Client: I have a nanobody designed against PhoP, the bacterial alkaline phosphatase synthesis transcriptional regulatory protein.

Starting design: QVQLQESGGGLVQAGGSLRLSCATSTHPSRLAIAAWFRQAPGKEREFVAVLFVSTRLTDYANSVKNRFTISRDNAKNTVYLQMNSLKPEDTAVYYCAALGYVEVPGQPRFTGNWGQGTQVTVSS

Target: MSGAQKTILVVDDDEDFREQMSLQLEAAGYNVVTADGEEAARRTLEDLNPDLAVIDLMMEHVDGGFTLAYRLKKRQPPVPVIMITAVASETGLDFASAAASESGWMRVDALLSKPVRPEQLRREIARLLPE

Co-folded model of the target and the binder:
Amino acid sequence: MSGAQKTILVVDDDEDFREQMSLQLEAAGYNVVTADGEEAARRTLEDLNPDLAVIDLMMEHVDGGFTLAYRLKKRQPPVPVIMITAVASETGLDFASAAASESGWMRVDALLSKPVRPEQLRREIARLLPE
Amino acid sequence: QVQLQESGGGLVQAGGSLRLSCATSTHPSRLAIAAWFRQAPGKEREFVAVLFVSTRLTDYANSVKNRFTISRDNAKNTVYLQMNSLKPEDTAVYYCAALGYVEVPGQPRFTGNWGQGTQVTVSS
Repeated sequence: MSGAQKTILVVDDDEDFREQMSLQLEAAGYNVVTADGEEAARRTLEDLNPDLAVIDLMMEHVDGGFTLAYRLKKRQPPVPVIMITAVASETGLDFASAAASESGWMRVDALLSKPVRPEQLRREIARLLPE
Repeated sequence: QVQLQESGGGLVQAGGSLRLSCATSTHPSRLAIAAWFRQAPGKEREFVAVLFVSTRLTDYANSVKNRFTISRDNAKNTVYLQMNSLKPEDTAVYYCAALGYVEVPGQPRFTGNWGQGTQVTVSS
């Protein structure tokens, strides 16, 4: 039985957040790769095929999180994406359908509000990466 | 919020070209993402093209790739769809869609909107 360790890409421009997430997810048994922005993540993805990505919506570009989510969902197989944002706490908007896309061109698998509780994040990851 | 008005539609022969325009409101919103969709009679609205403004990624539906180009003119606050080598199956109402980003003290917000549509008719 191959229980290959799942790799999670964490993209956030906050170093403390990246360190915190790395420690918690590694303790939960995941391999964690981090990037500090959309551009760094894009370079990382040239050589990495992650099993899931956790992406901060707001980084050095206002559309950086959306751009990365779009790229990851276009991969084969599509990479599950958990989007994290402070913005969602204000509204009931479903950012997975943002920009009025009825065909789901902007598809994310979960949207979580900051601050993100570790147990909440782990539950979403487990749901999207079943054993 | 983001306000959108399309123009530039019309009747064109197969093989011809049209350029659609989408005037976007410039204040207080920043445009984050712009897209074009279309809806033919009796069909569901379908994706055509997308532009991510800050990261500058563009992409297209397979059916229009290499024939259509999405672009933006910051000076005019206008998003364009250049449509070349038009086919009868491109006949549809074309809608501009956008996601705007509004900075409000303490709490940034995203908001989306659709234009009202412009008719494109391609005759054989």

How does the nanobody sit?

Consultant: Every structure and binding effect here comes from computation, not measurement. Numbering runs sequentially along each chain, without an antibody scheme.

The binder's CDR2 lies along target D63, F66, T67 and Y70, with binder F52 touching all of them. The backbones of binder V53, S54 and T55 hydrogen-bond to target D63, while binder D59 hydrogen-bonds to target Y70 and forms a salt bridge with target K74. In CDR3, Y101 and F110 cover a hydrophobic patch around target M58 and V62. Framework residues F37 and F47 meet target W105.

Client: What happens with Y101R and F110H in CDR3?

Consultant: This variant is predicted to weaken binding sharply. The original rings both touch target M58 and V62, and F110 also reaches target L57, F66 and V87. The variant cannot be placed reliably, so its contacts are unknown, but charged and polar replacements probably suit that greasy patch poorly. The starting design remains the running best.

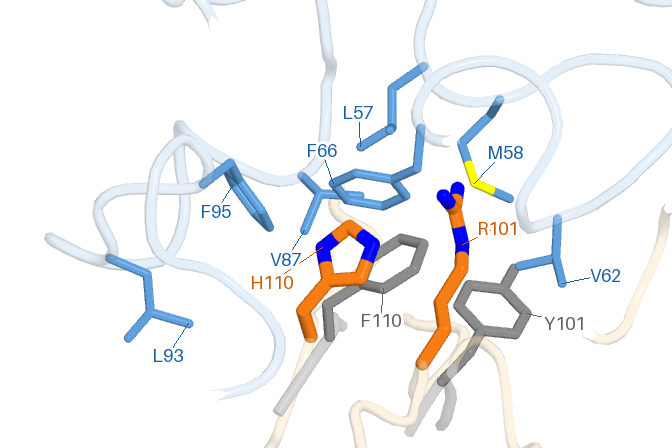
Y101R and F110H are overlaid on the earlier pose near target M58, V62 and F66, with old side chains gray, new ones orange and target residues blue. These views use one predicted model apiece and draw its polar contacts as dashes; the text counts only contacts that most of the models share.

Client: What about S54Y in CDR2?

Consultant: It is predicted to strengthen binding. Serine hydrogen-bonds to target H61. Tyrosine gives up that bond but lies against target H61, V62 and D63, keeping the backbone bond to D63. Broader coverage of this loop seems to outweigh both the lost bond and binder F52's lost contact with target W105. S54Y joins the running best.

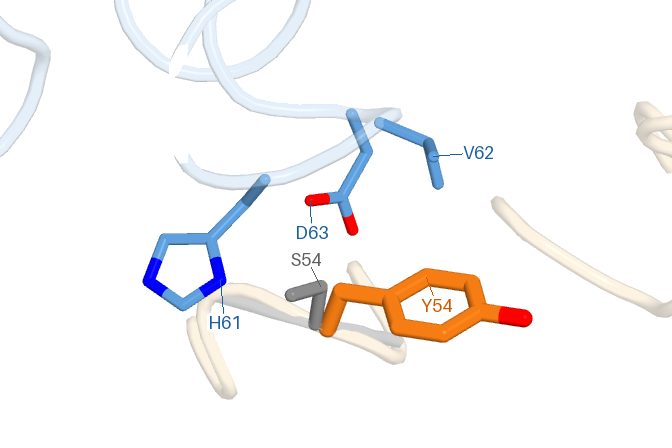
S54Y is shown beside target H61, V62 and D63.

Client: And F52L in CDR2 with Y101F in CDR3?

Consultant: The pair underperforms in silico and is dropped. F101 keeps the tyrosine's contacts with target M58 and V62. L52 still meets target D63, F66 and T67 but loses Y70, and neighboring binder V50 and L57 lose target Y70 and R71, respectively. The smaller side chain at 52 is the likelier cause, though the swaps are not separated here.

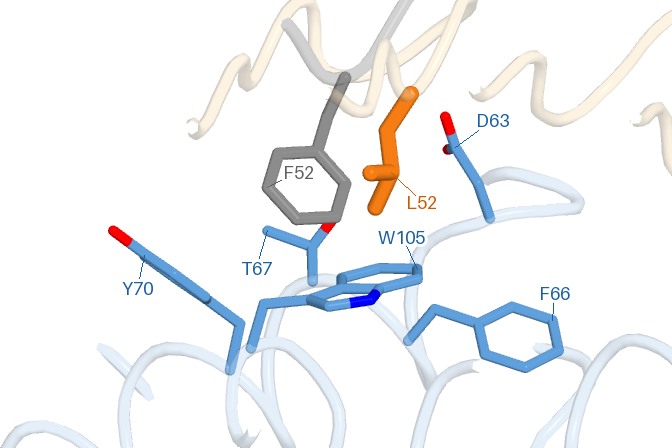
F52L is shown with target D63, F66, T67 and Y70.

Client: How do L57F in CDR2 and G112L in CDR3 fare?

Consultant: Together they are predicted to stabilize the complex. F57 rests against target T67, Y70 and R71, as leucine does, but offers a broader face. G112 only grazes target F95, whereas L112 reaches target A98 and W105. Either swap could help by burying more nonpolar surface. Both are carried forward alongside S54Y.

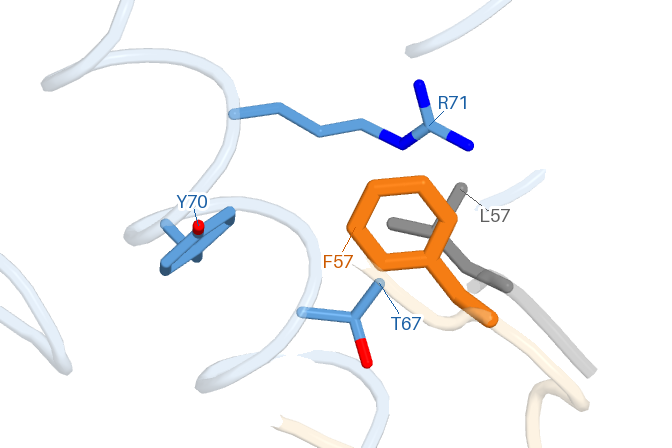
L57F is shown against target T67, Y70 and R71.

Client: What does T111W do in CDR3?

Consultant: It is predicted to be harmless, with no gain. Neither threonine nor tryptophan keeps a lasting contact with the target, so the extra bulk apparently goes unused. The running best keeps T111.

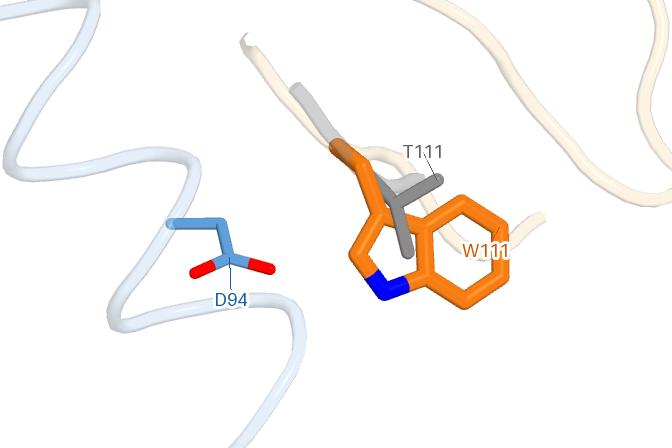
T111W is shown with target D94.

Client: Suppose F52R is combined with Y101W?

Consultant: That is predicted to destabilize the complex severely. In the running best, F52 lies against target D63, F66, T67 and Y70, and Y101 touches target V62. No dependable pose emerges for the variant. Burying arginine beside aromatic rings may be costly, or tryptophan may crowd its site. Neither swap is kept.

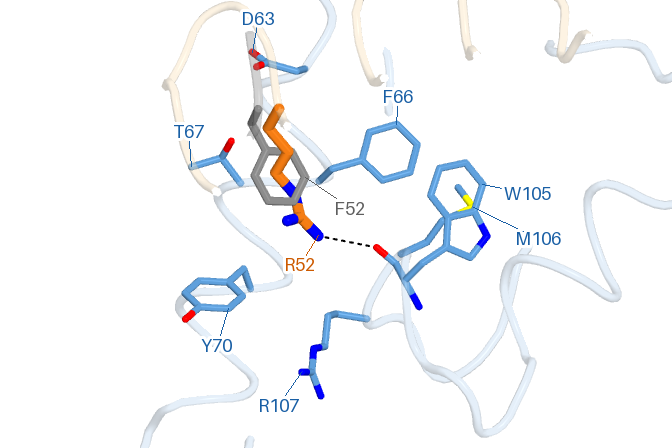
F52R is shown among target D63, F66, T67, Y70 and W105.

Client: And Y101F alone?

Consultant: Predicted binding is essentially unchanged, so Y101 stays. Either ring touches target V62, suggesting the hydroxyl is dispensable. Binder Q107 gains a hydrogen bond to the backbone of target A86, while binder A97 and L112 lose target W105. This supports F52L as the cause of the earlier paired loss, although the surrounding design now differs.

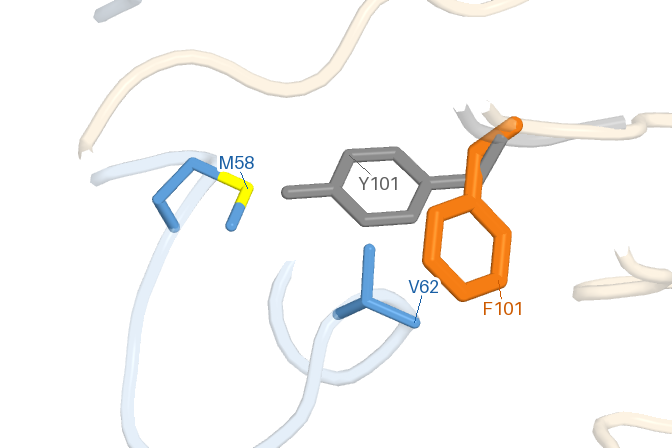
Y101F is shown near target M58 and V62.

Client: What about D59E in CDR2?

Consultant: It is predicted to diminish binding greatly. Aspartate both touches and hydrogen-bonds to target Y70, while glutamate keeps the touch but loses the bond. Since the charge is the same, the extra methylene probably puts the carboxylate out of position. D59 stays.

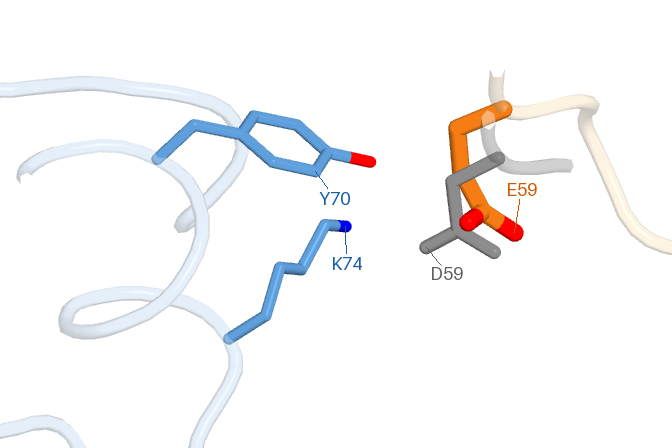
D59E is shown with target Y70 and K74.

Client: How does L112F compare?

Consultant: It performs about level with the running best in silico. Phenylalanine meets target A98 and W105 just as leucine does, and binder A97 loses its contact with that tryptophan. The larger side chain finds no new partner, and L112 is retained.

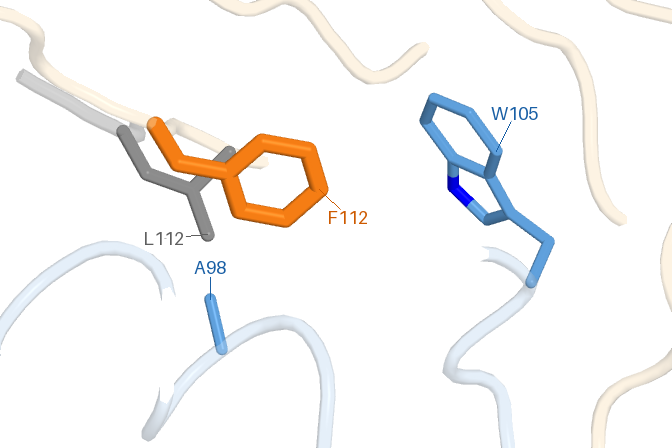
L112F is shown beside target A98 and W105.

Client: What happens with A32V in CDR1 plus Y54S?

Consultant: The combination is predicted to be harmful and is set aside. V32 sits more fully against target V62 and D63 than alanine does. S54 regains its hydrogen bond to target H61 but gives up the ring's packing across V62 and D63. The pose also shifts, with binder I33 and A97 leaving target W105. The loss fits the earlier benefit of tyrosine, though A32V may contribute.

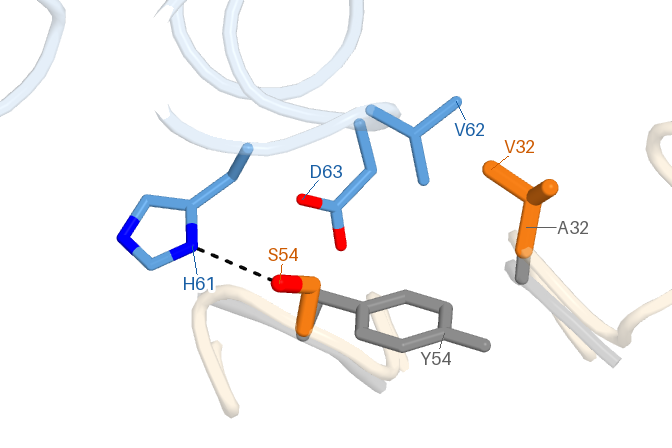
A32V and Y54S are shown around target H61, V62 and D63.

Client: And Y54T by itself?

Consultant: This swap underperforms in silico. Threonine touches target V62 and adds hydrogen bonds to target D63, but lacks tyrosine's packing against H61 and D63. Binder I33, A35 and A97 also lose target W105. As with serine, hydrogen bonds from a small side chain seem a poor trade for the ring's coverage. Y54 remains.

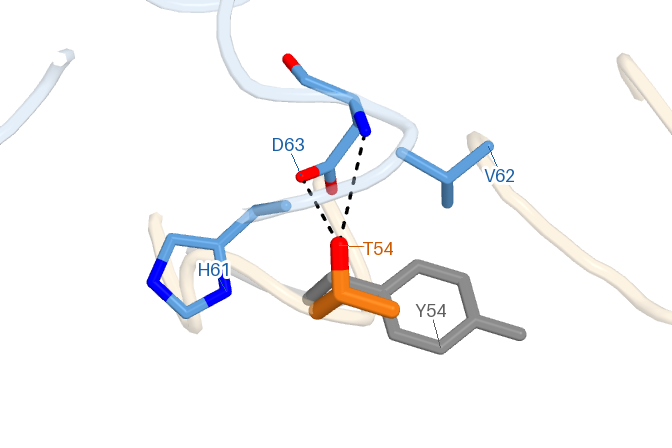
Y54T is shown next to target H61, V62 and D63.

Client: What do Y101L and F110E do together?

Consultant: They are predicted to weaken binding substantially. L101 keeps target V62 and adds M58. However, F110's contacts with target V62, F66 and F95 disappear, with glutamate merely brushing target L57, M58 and V87 in a shifted pose. A charge in this hydrophobic patch is the likeliest problem, although it is not isolated. The running best stands.

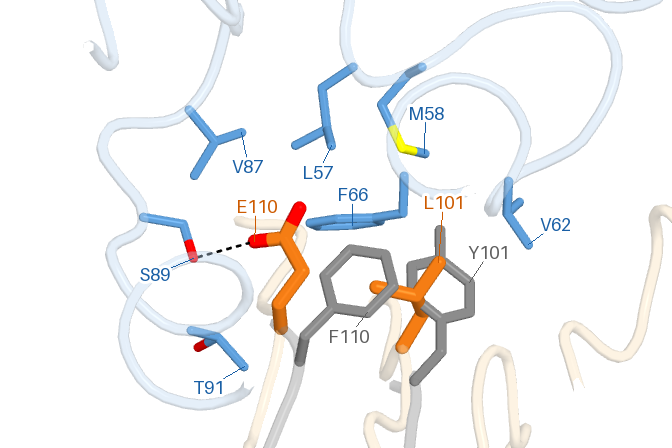
Y101L and F110E are shown with target L57, M58, V62, F66 and V87.

Client: How about L99K in CDR3?

Consultant: The swap is predicted to be neutral and is not adopted. Lysine keeps leucine's contact with target F66 and adds M106, while binder A97 and L112 lose target W105. Its long hydrocarbon stem can plausibly stand in for leucine.

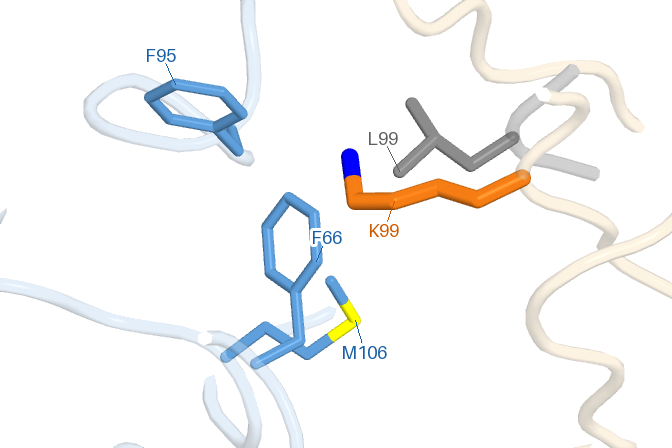
L99K is shown near target F66, F95 and M106.

Client: What does V53T do in CDR2?

Consultant: It is predicted to diminish binding, so V53 stays. Both residues make the same backbone hydrogen bond to target D63, so direct contacts don't explain the result. The effect may be indirect: binder T55 gains a bond to target D63 but loses target H61, and binder I33 loses target D63.

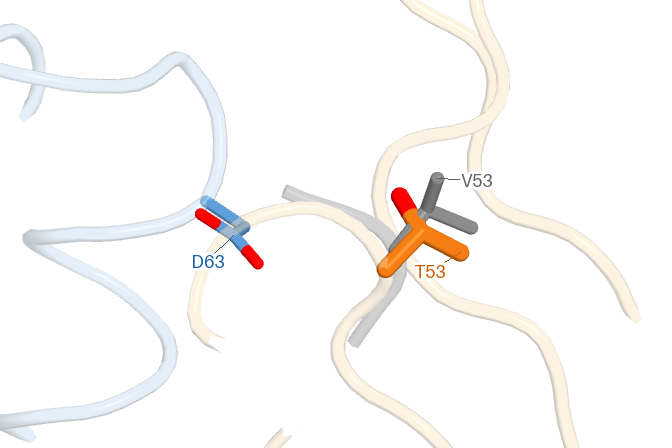
V53T is shown beside target D63.

Client: And A97F with R109L, both in CDR3?

Consultant: In silico, this variant roughly matches the running best, which is retained. A97 touches target W105 and R109 touches target T91, whereas neither replacement holds a steady contact. Those contacts may matter little, or binder L112's new contact with target D94 may compensate.

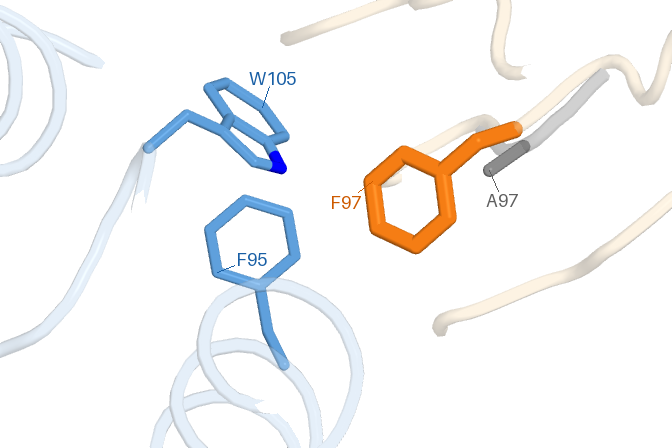
A97F is shown with target F95 and W105.

Client: What if L99K comes with L112T?

Consultant: Predicted binding stays about the same. Beyond leucine's contact with target F66, K99 now reaches target F95, W105 and M106 and hydrogen-bonds to the backbone of target D94. Meanwhile, T112 gives up target A98 and W105 and only skims D94. The gains and losses may cancel, and neither swap is carried forward.

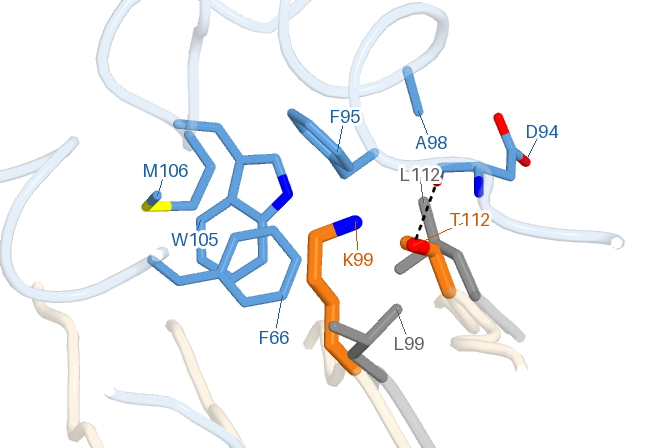
L99K and L112T are shown among target F66, D94, F95, A98 and W105.

Client: How does A35T in CDR1 fare?

Consultant: It is predicted to be harmless but no help. Threonine touches target W105 as alanine does, so there seems to be room for it. Binder A97 and L112 lose that tryptophan and binder F110 loses target V62, without evident cost. A35 stays.

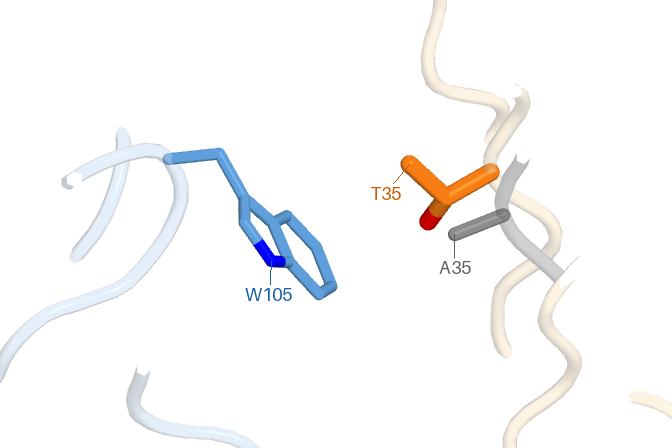
A35T is shown against target W105.

Client: What about L99I?

Consultant: It is predicted neither to boost nor to diminish binding. Isoleucine trades target F66 for F95, one aromatic partner for another. Binder L112 also moves from target W105 to F95, suggesting this region has several comparable ways to pack. L99 is kept.

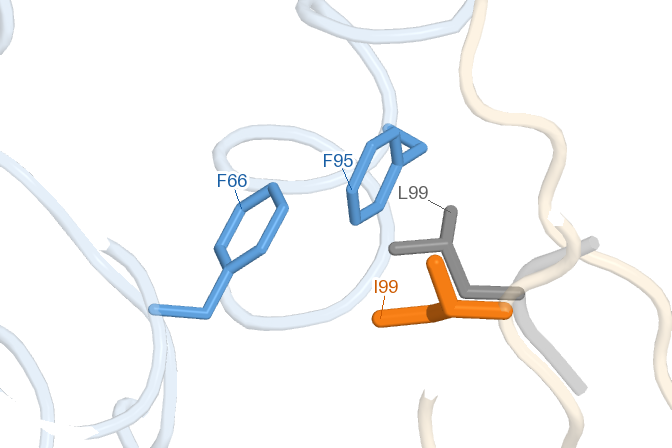
L99I is shown with target F66 and F95.

Client: Which design comes out best overall?

Consultant: The one carrying S54Y, L57F and G112L. It far outperforms the starting design in silico, with moderate confidence in its modelled interface.

Final design: QVQLQESGGGLVQAGGSLRLSCATSTHPSRLAIAAWFRQAPGKEREFVAVLFVYTRFTDYANSVKNRFTISRDNAKNTVYLQMNSLKPEDTAVYYCAALGYVEVPGQPRFTLNWGQGTQVTVSS

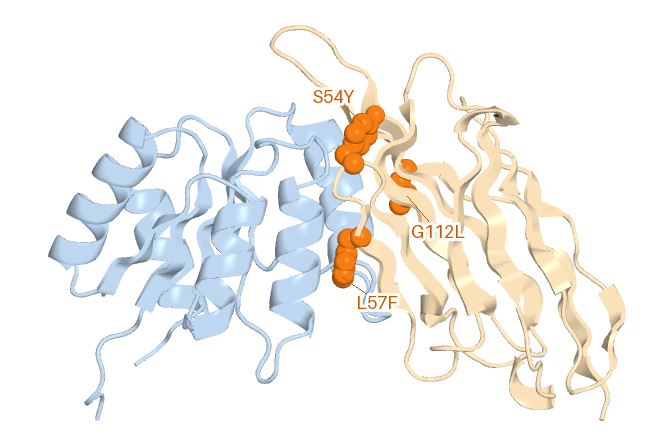
The whole final complex is shown with the target pale blue, the binder pale orange and the side chains from S54Y, L57F and G112L as orange spheres.

Client: So what does this target want from a binder?

Consultant: The predictions favor a closely fitted CDR2. The backbone of binder positions 53 to 55 bonds to target D63, binder Y54 covers the target loop from H61 to D63, and binder F52 and F57 lie along the target helix bearing T67 and Y70. Valine is preferred to threonine at binder position 53, and aspartate strongly to glutamate at 59.

In CDR3, they favor nonpolar coverage: a ring at 101 against target V62, F110 against target V62, F66 and F95, and leucine or phenylalanine at 112 near target W105. The case for binder F52, F57, F110 and a side chain at 112 rests on paired swaps, so it is less certain. Binder positions 35, 97, 99, 109 and 111 tolerate the replacements tried, without gain.

The predictions argue against small polar residues at binder position 54 and a longer acid at 59, and probably against shrinking or charging F52 or putting a polar or charged side chain at 110.